Designing a minibinder against a bacterial MIP18 family-like protein

Our target is a bacterial MIP18 family-like domain-containing protein, modelled with this sequence: MSIIIMDKLNLAKEIQAQLETVYDPELRPANIVDLGLVYEIITKEGGLAKIIMTLTAPGCPVAGEIMNEVQEKVAAVPGISEALVELTFDPPWTKDMMSEEAKLELGFL

We begin with this minibinder: SAELLARAMRRAFNNVEFFVSPEGLRKIGVERDRPEFELLLADLRAALEAYERRPGSEAAFRAFQEGQRAYRKHMREALER

The structures are computed rather than measured, so take every effect on binding as a prediction.

Our first variant is L5F. In the binder's first helix, L5 rests against the target's loop residues P58 and F89. The variant ranks lower than the starting design, and we set it aside. It has no reliable bound structure to inspect, but a rigid aromatic ring may fit between these residues less easily than leucine.

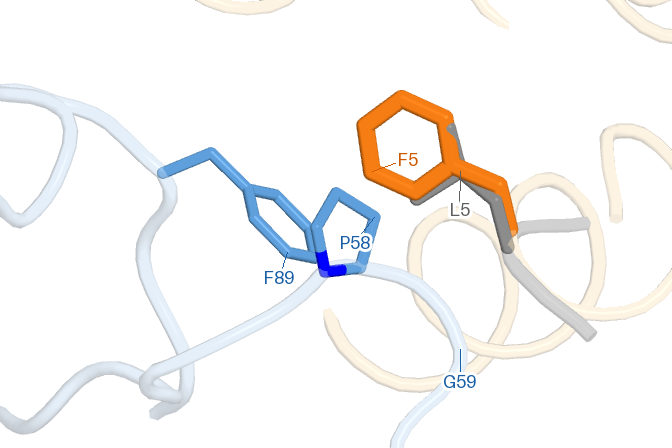
L5F beside target P58, G59 and F89, with the old side chain gray, the new one orange and target residues blue. Dashes in these pictures mark polar contacts in a single prediction; the text counts only contacts that most of the models share.

Next we pair Q65S with R72W, both in the fourth helix. Q65 touches target F89 and hydrogen-bonds to its backbone, while R72 forms a salt bridge with target E40, contacts I52 and bonds to the backbone of D90. This variant is predicted to bind far more weakly, and its placement is uncertain. Serine may be too short and tryptophan lacks the charge, but we cannot separate their effects.

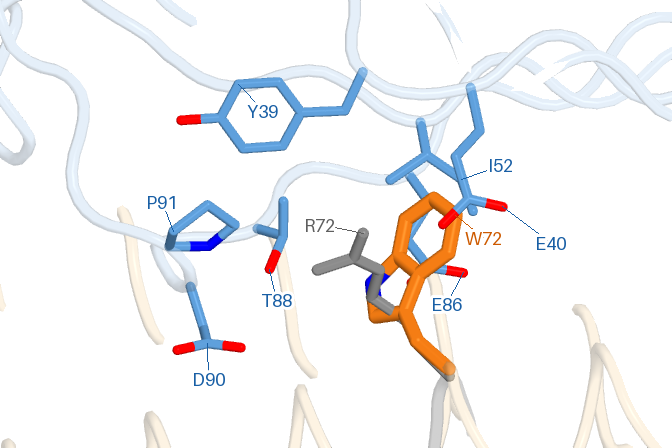
R72W, overlaid on the earlier design's pose, near target E40, I52 and D90.

Now consider M75R, further along that helix, where methionine only grazes target K50. The modelled interaction gets much stronger, making this the best design so far. The arginine lies against target I52 and forms a salt bridge with E86. Those gains apparently outweigh its proximity to the positive charge of K50, which trades a hydrogen bond with binder Y71 for one with binder N15.

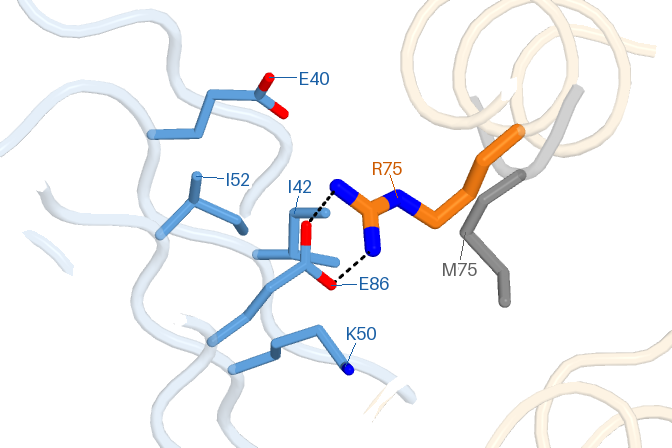
M75R among target E40, I42, K50, I52 and E86.

Carrying R75 forward, we try F64V with L79I. Binder F64 leans on target F89, and L79 meets the target's M6, I42 and K44. The pair ranks far lower and yields no dependable complex. Valine gives up a broad aromatic surface, and both new side chains branch close to the backbone, which helices tend to dislike, so either could be responsible.

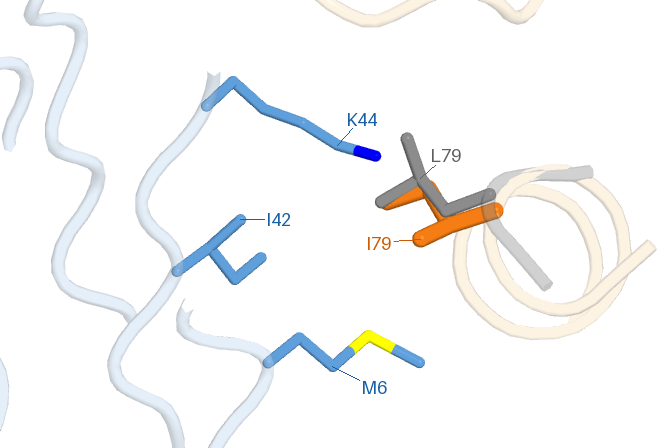
L79I next to target M6, I42 and K44.

What about F61L alone? This fourth-helix phenylalanine touches both P58 and F89 on the target. The mutation is expected to reduce affinity sharply. Leucine makes no lasting contact with the target, and binder L5 and M9 also lose touch with F89. Being hydrophobic seems insufficient here, probably because the position needs the reach of the ring.

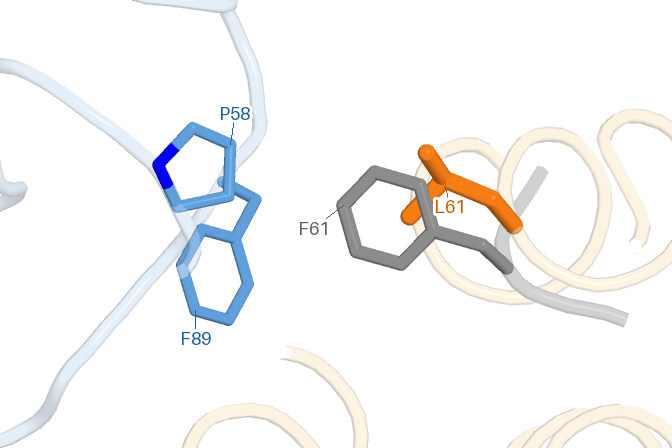
F61L with target P58 and F89.

The next variant combines A12I and Y71N. In the first helix, A12 sits against target L87, while Y71, in the fourth, lightly brushes target K50 and E86. Predicted binding is much weaker, with no trustworthy arrangement of the two proteins. Isoleucine might crowd a space suited to alanine, although losing the tyrosine ring could matter too.

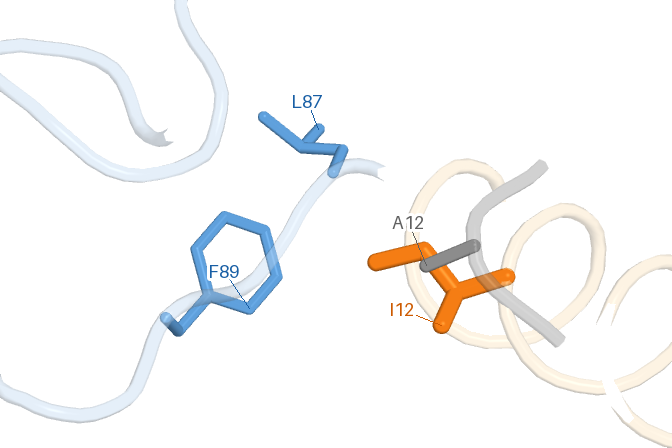
A12I facing target L87 and F89.

We turn to Q68M with R72K. Q68 hydrogen-bonds to the target backbone at L87 and F89 and touches T88, while R72 engages target E40, I52 and D90. The variant ranks far lower, and its position on the target is unresolved. Methionine cannot reproduce the bonds of an amide, and lysine keeps the charge but offers less hydrogen bonding than arginine. Either loss is a plausible cause.

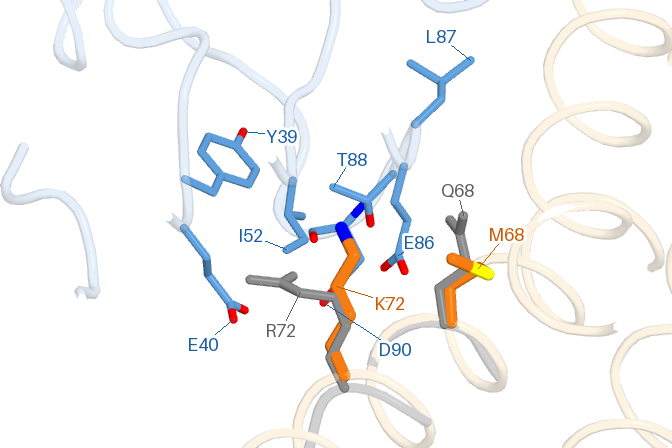
R72K and Q68M, overlaid on the earlier design's pose, near target E40, L87, T88 and D90.

Now take A8N with E80A. A8 makes only glancing contact with target P58, L87 and F89, as E80 does with target M6. This variant is predicted to bind far more tightly and becomes the best design so far. N8 hydrogen-bonds to the target backbone at P58 and C60 and touches F89, while A80 remains marginal. Binder N15 and I28 also gain hydrogen bonds, to target L87 and K44 respectively. Anchoring the loop is an attractive explanation, though this pair alone cannot establish it.

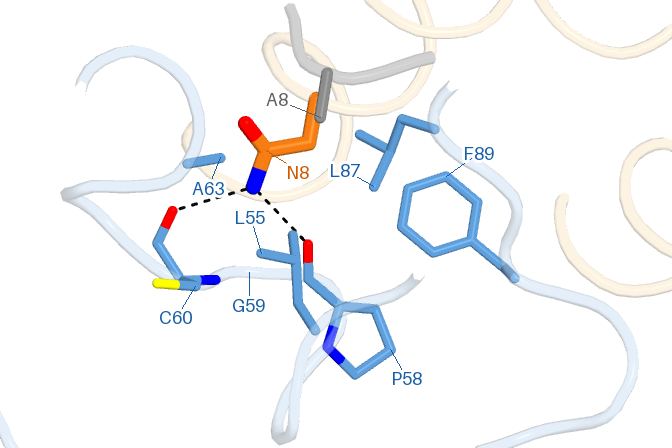
A8N beside target P58, C60, L87 and F89.

With both mutations retained, we test I28A and R72Y. In the second helix, I28 touches target K44 and bonds to it through the binder backbone. R72 contacts target E40, I52, T88 and D90. The modelled interaction gets much weaker, and no convincing complex emerges. The smaller surface of alanine, the missing charge on tyrosine, or both may account for this.

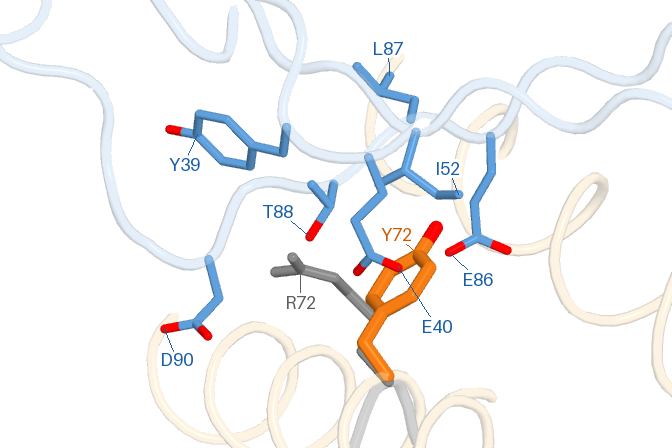
R72Y, overlaid on the earlier design's pose, near target E40, I52, T88 and D90.

N8T changes only the asparagine that bonds to target P58 and C60. It ranks far below the best design so far. Threonine still touches target F89, and binder L5 and M9 regain contact there, but the bonds to the loop backbone disappear. This isolates position 8 and suggests that its value lies in an amide long enough to reach that backbone.

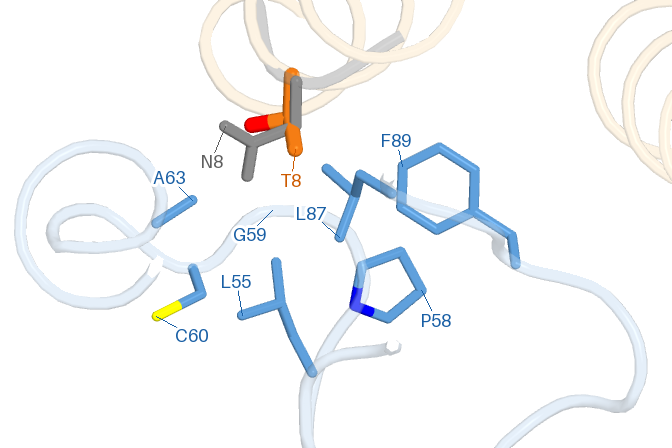
N8T near target P58, C60 and F89.

Next come N15E and R75K. N15 bonds to the target backbone at V85 and L87 and touches E86, while R75 now forms salt bridges with target E40 and E86. Predicted affinity is about unchanged, so we keep N15 and R75. E15 loses the backbone bonds and sits near the like-charged target E86, but pairs with target K50. K75 retains the bridge to E86, and binder R72 gains one to target D90. The gains and losses may simply cancel.

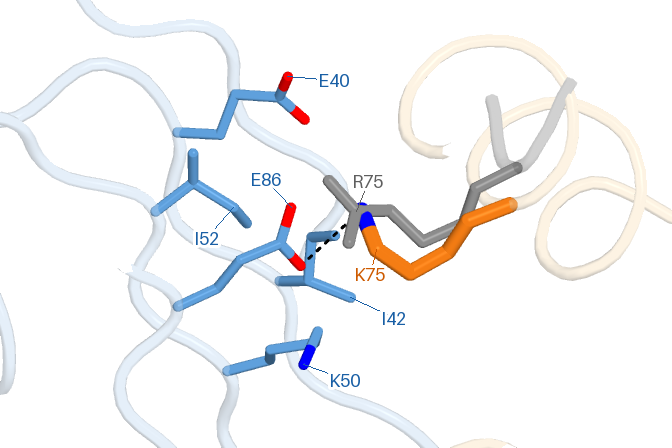
R75K among target E40, K50, I52 and E86.

Consider R11H together with Y71P. R11 lies along the target helix at G64 and M67, and Y71 now hydrogen-bonds to target E86. The pair is expected to reduce affinity greatly. Histidine keeps only M67, proline has no stable target contact, and binder R75 loses its bridge to target E40. Proline could well distort the fourth helix, though the shorter histidine may share the blame.

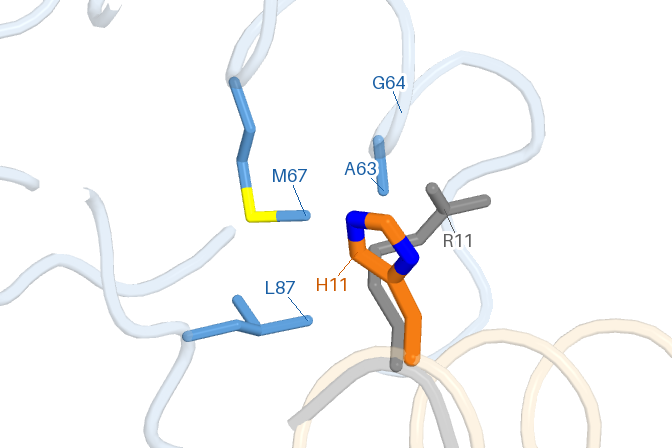
R11H beside target A63, G64, M67 and L87.

Another variant joins N8W to R72I, replacing the asparagine bonded to target P58 and C60 and the arginine paired with target E40. It is predicted to bind far more weakly and cannot be placed with confidence. Tryptophan is probably too bulky beside the loop, and isoleucine cannot form a salt bridge, but their separate costs are unknown.

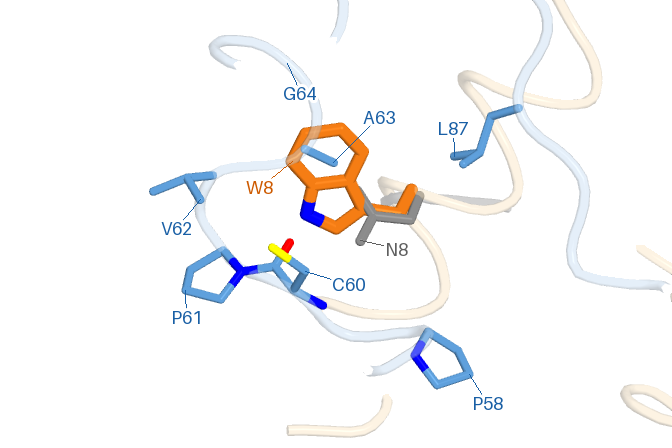
N8W, overlaid on the earlier design's pose, near target P58, C60, A63 and L87.

Now we try I28W with R69Y. I28 contacts target K44, and R69 forms a salt bridge with target D90. The variant ranks higher and becomes the best design so far. W28 loses the backbone bond but spreads across the target strands at K44, L48, A49 and K50. Y69 still touches D90, whose salt bridge passes to binder R72. The broad tryptophan ring plausibly helps by covering nonpolar surface, including the lysine stems, although tyrosine may also contribute.

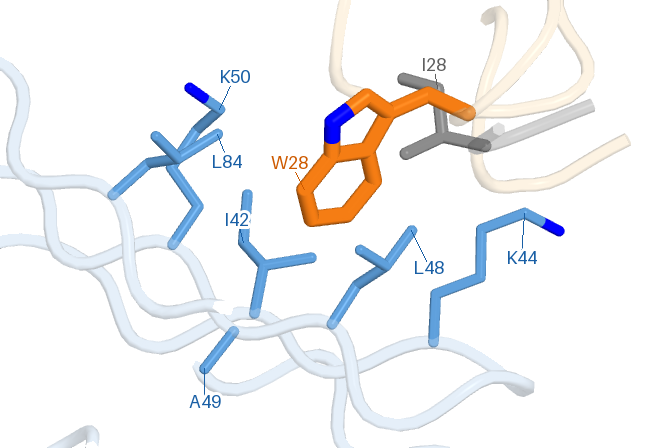
I28W with target K44, L48, A49 and K50.

From that design we make N15Q and Y69R. N15 bonds to the target backbone at V85 and L87, and Y69 rests on target D90. The ranking is essentially level, and neither mutation is kept. Glutamine makes the same backbone bonds, suggesting that either amide fits. R69 recovers its bridge to D90, while binder R72 loses its own and R75 loses the one to target E40.

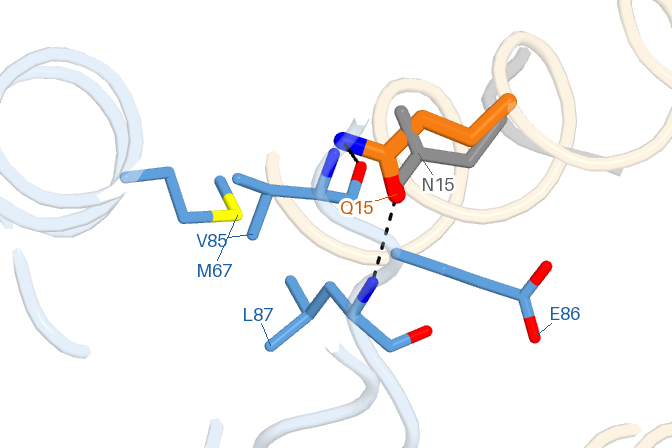
N15Q alongside target V85, E86 and L87.

We also pair Y69R with Q65N. Y69 touches target D90, and Q65 bonds to the backbone of target F89. The modelled interaction stays about as strong, so the best design so far stands. The shorter N65 loses that bond but still touches F89, and R69 again takes the D90 bridge from binder R72. The Q65 bond therefore looks dispensable here. Both variants restoring R69 also point toward W28 as the source of the earlier gain, though neither isolates it.

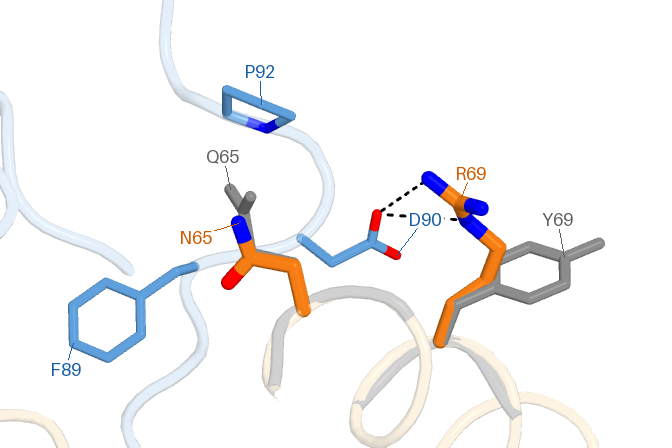
Q65N and Y69R near target F89, D90 and P92.

The best design overall carries A8N, I28W, R69Y, M75R and E80A. It ranks far higher than the start and has a confidently predicted interface. Its sequence is: SAELLARNMRRAFNNVEFFVSPEGLRKWGVERDRPEFELLLADLRAALEAYERRPGSEAAFRAFQEGQYAYRKHRREALAR

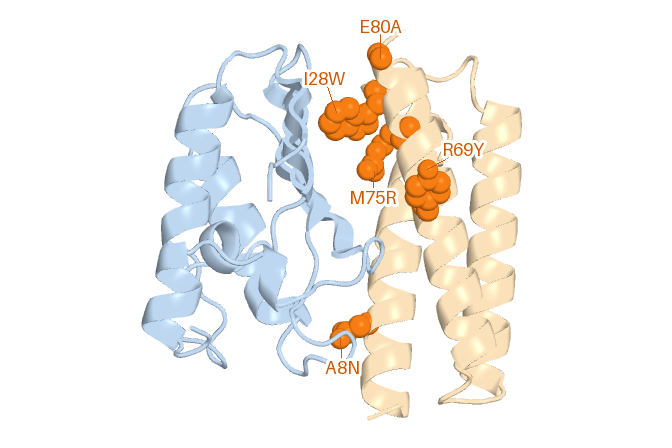
The whole final complex, with the target pale blue, the binder pale orange and side chains that differ from the start as orange spheres.

So what does this target want from a binder? The predictions favor amides that reach its exposed backbone, most clearly asparagine at binder position 8, against target P58 and C60. Binder Q68 and either asparagine or glutamine at 15 play a similar role along target V85 to F89, although position 15 appears more forgiving.

They also favor hydrophobic cover for target P58 and F89, with phenylalanine at binder position 61, leucine at 5 and probably phenylalanine at 64. Tryptophan at 28 appears to suit the strands around target L48. Facing the acidic E40, E86 and D90, the preference is for long, positive side chains: arginine at binder position 75, where lysine may also serve, and probably arginine at 72, which is only ever changed alongside another residue.

Binder positions 65 and 69 seem to allow some latitude. The predictions argue against shortening N8, shrinking F61 or putting phenylalanine at 5 and, less certainly, against replacing R72, adding bulk at 8 or 12, or placing proline in the fourth helix.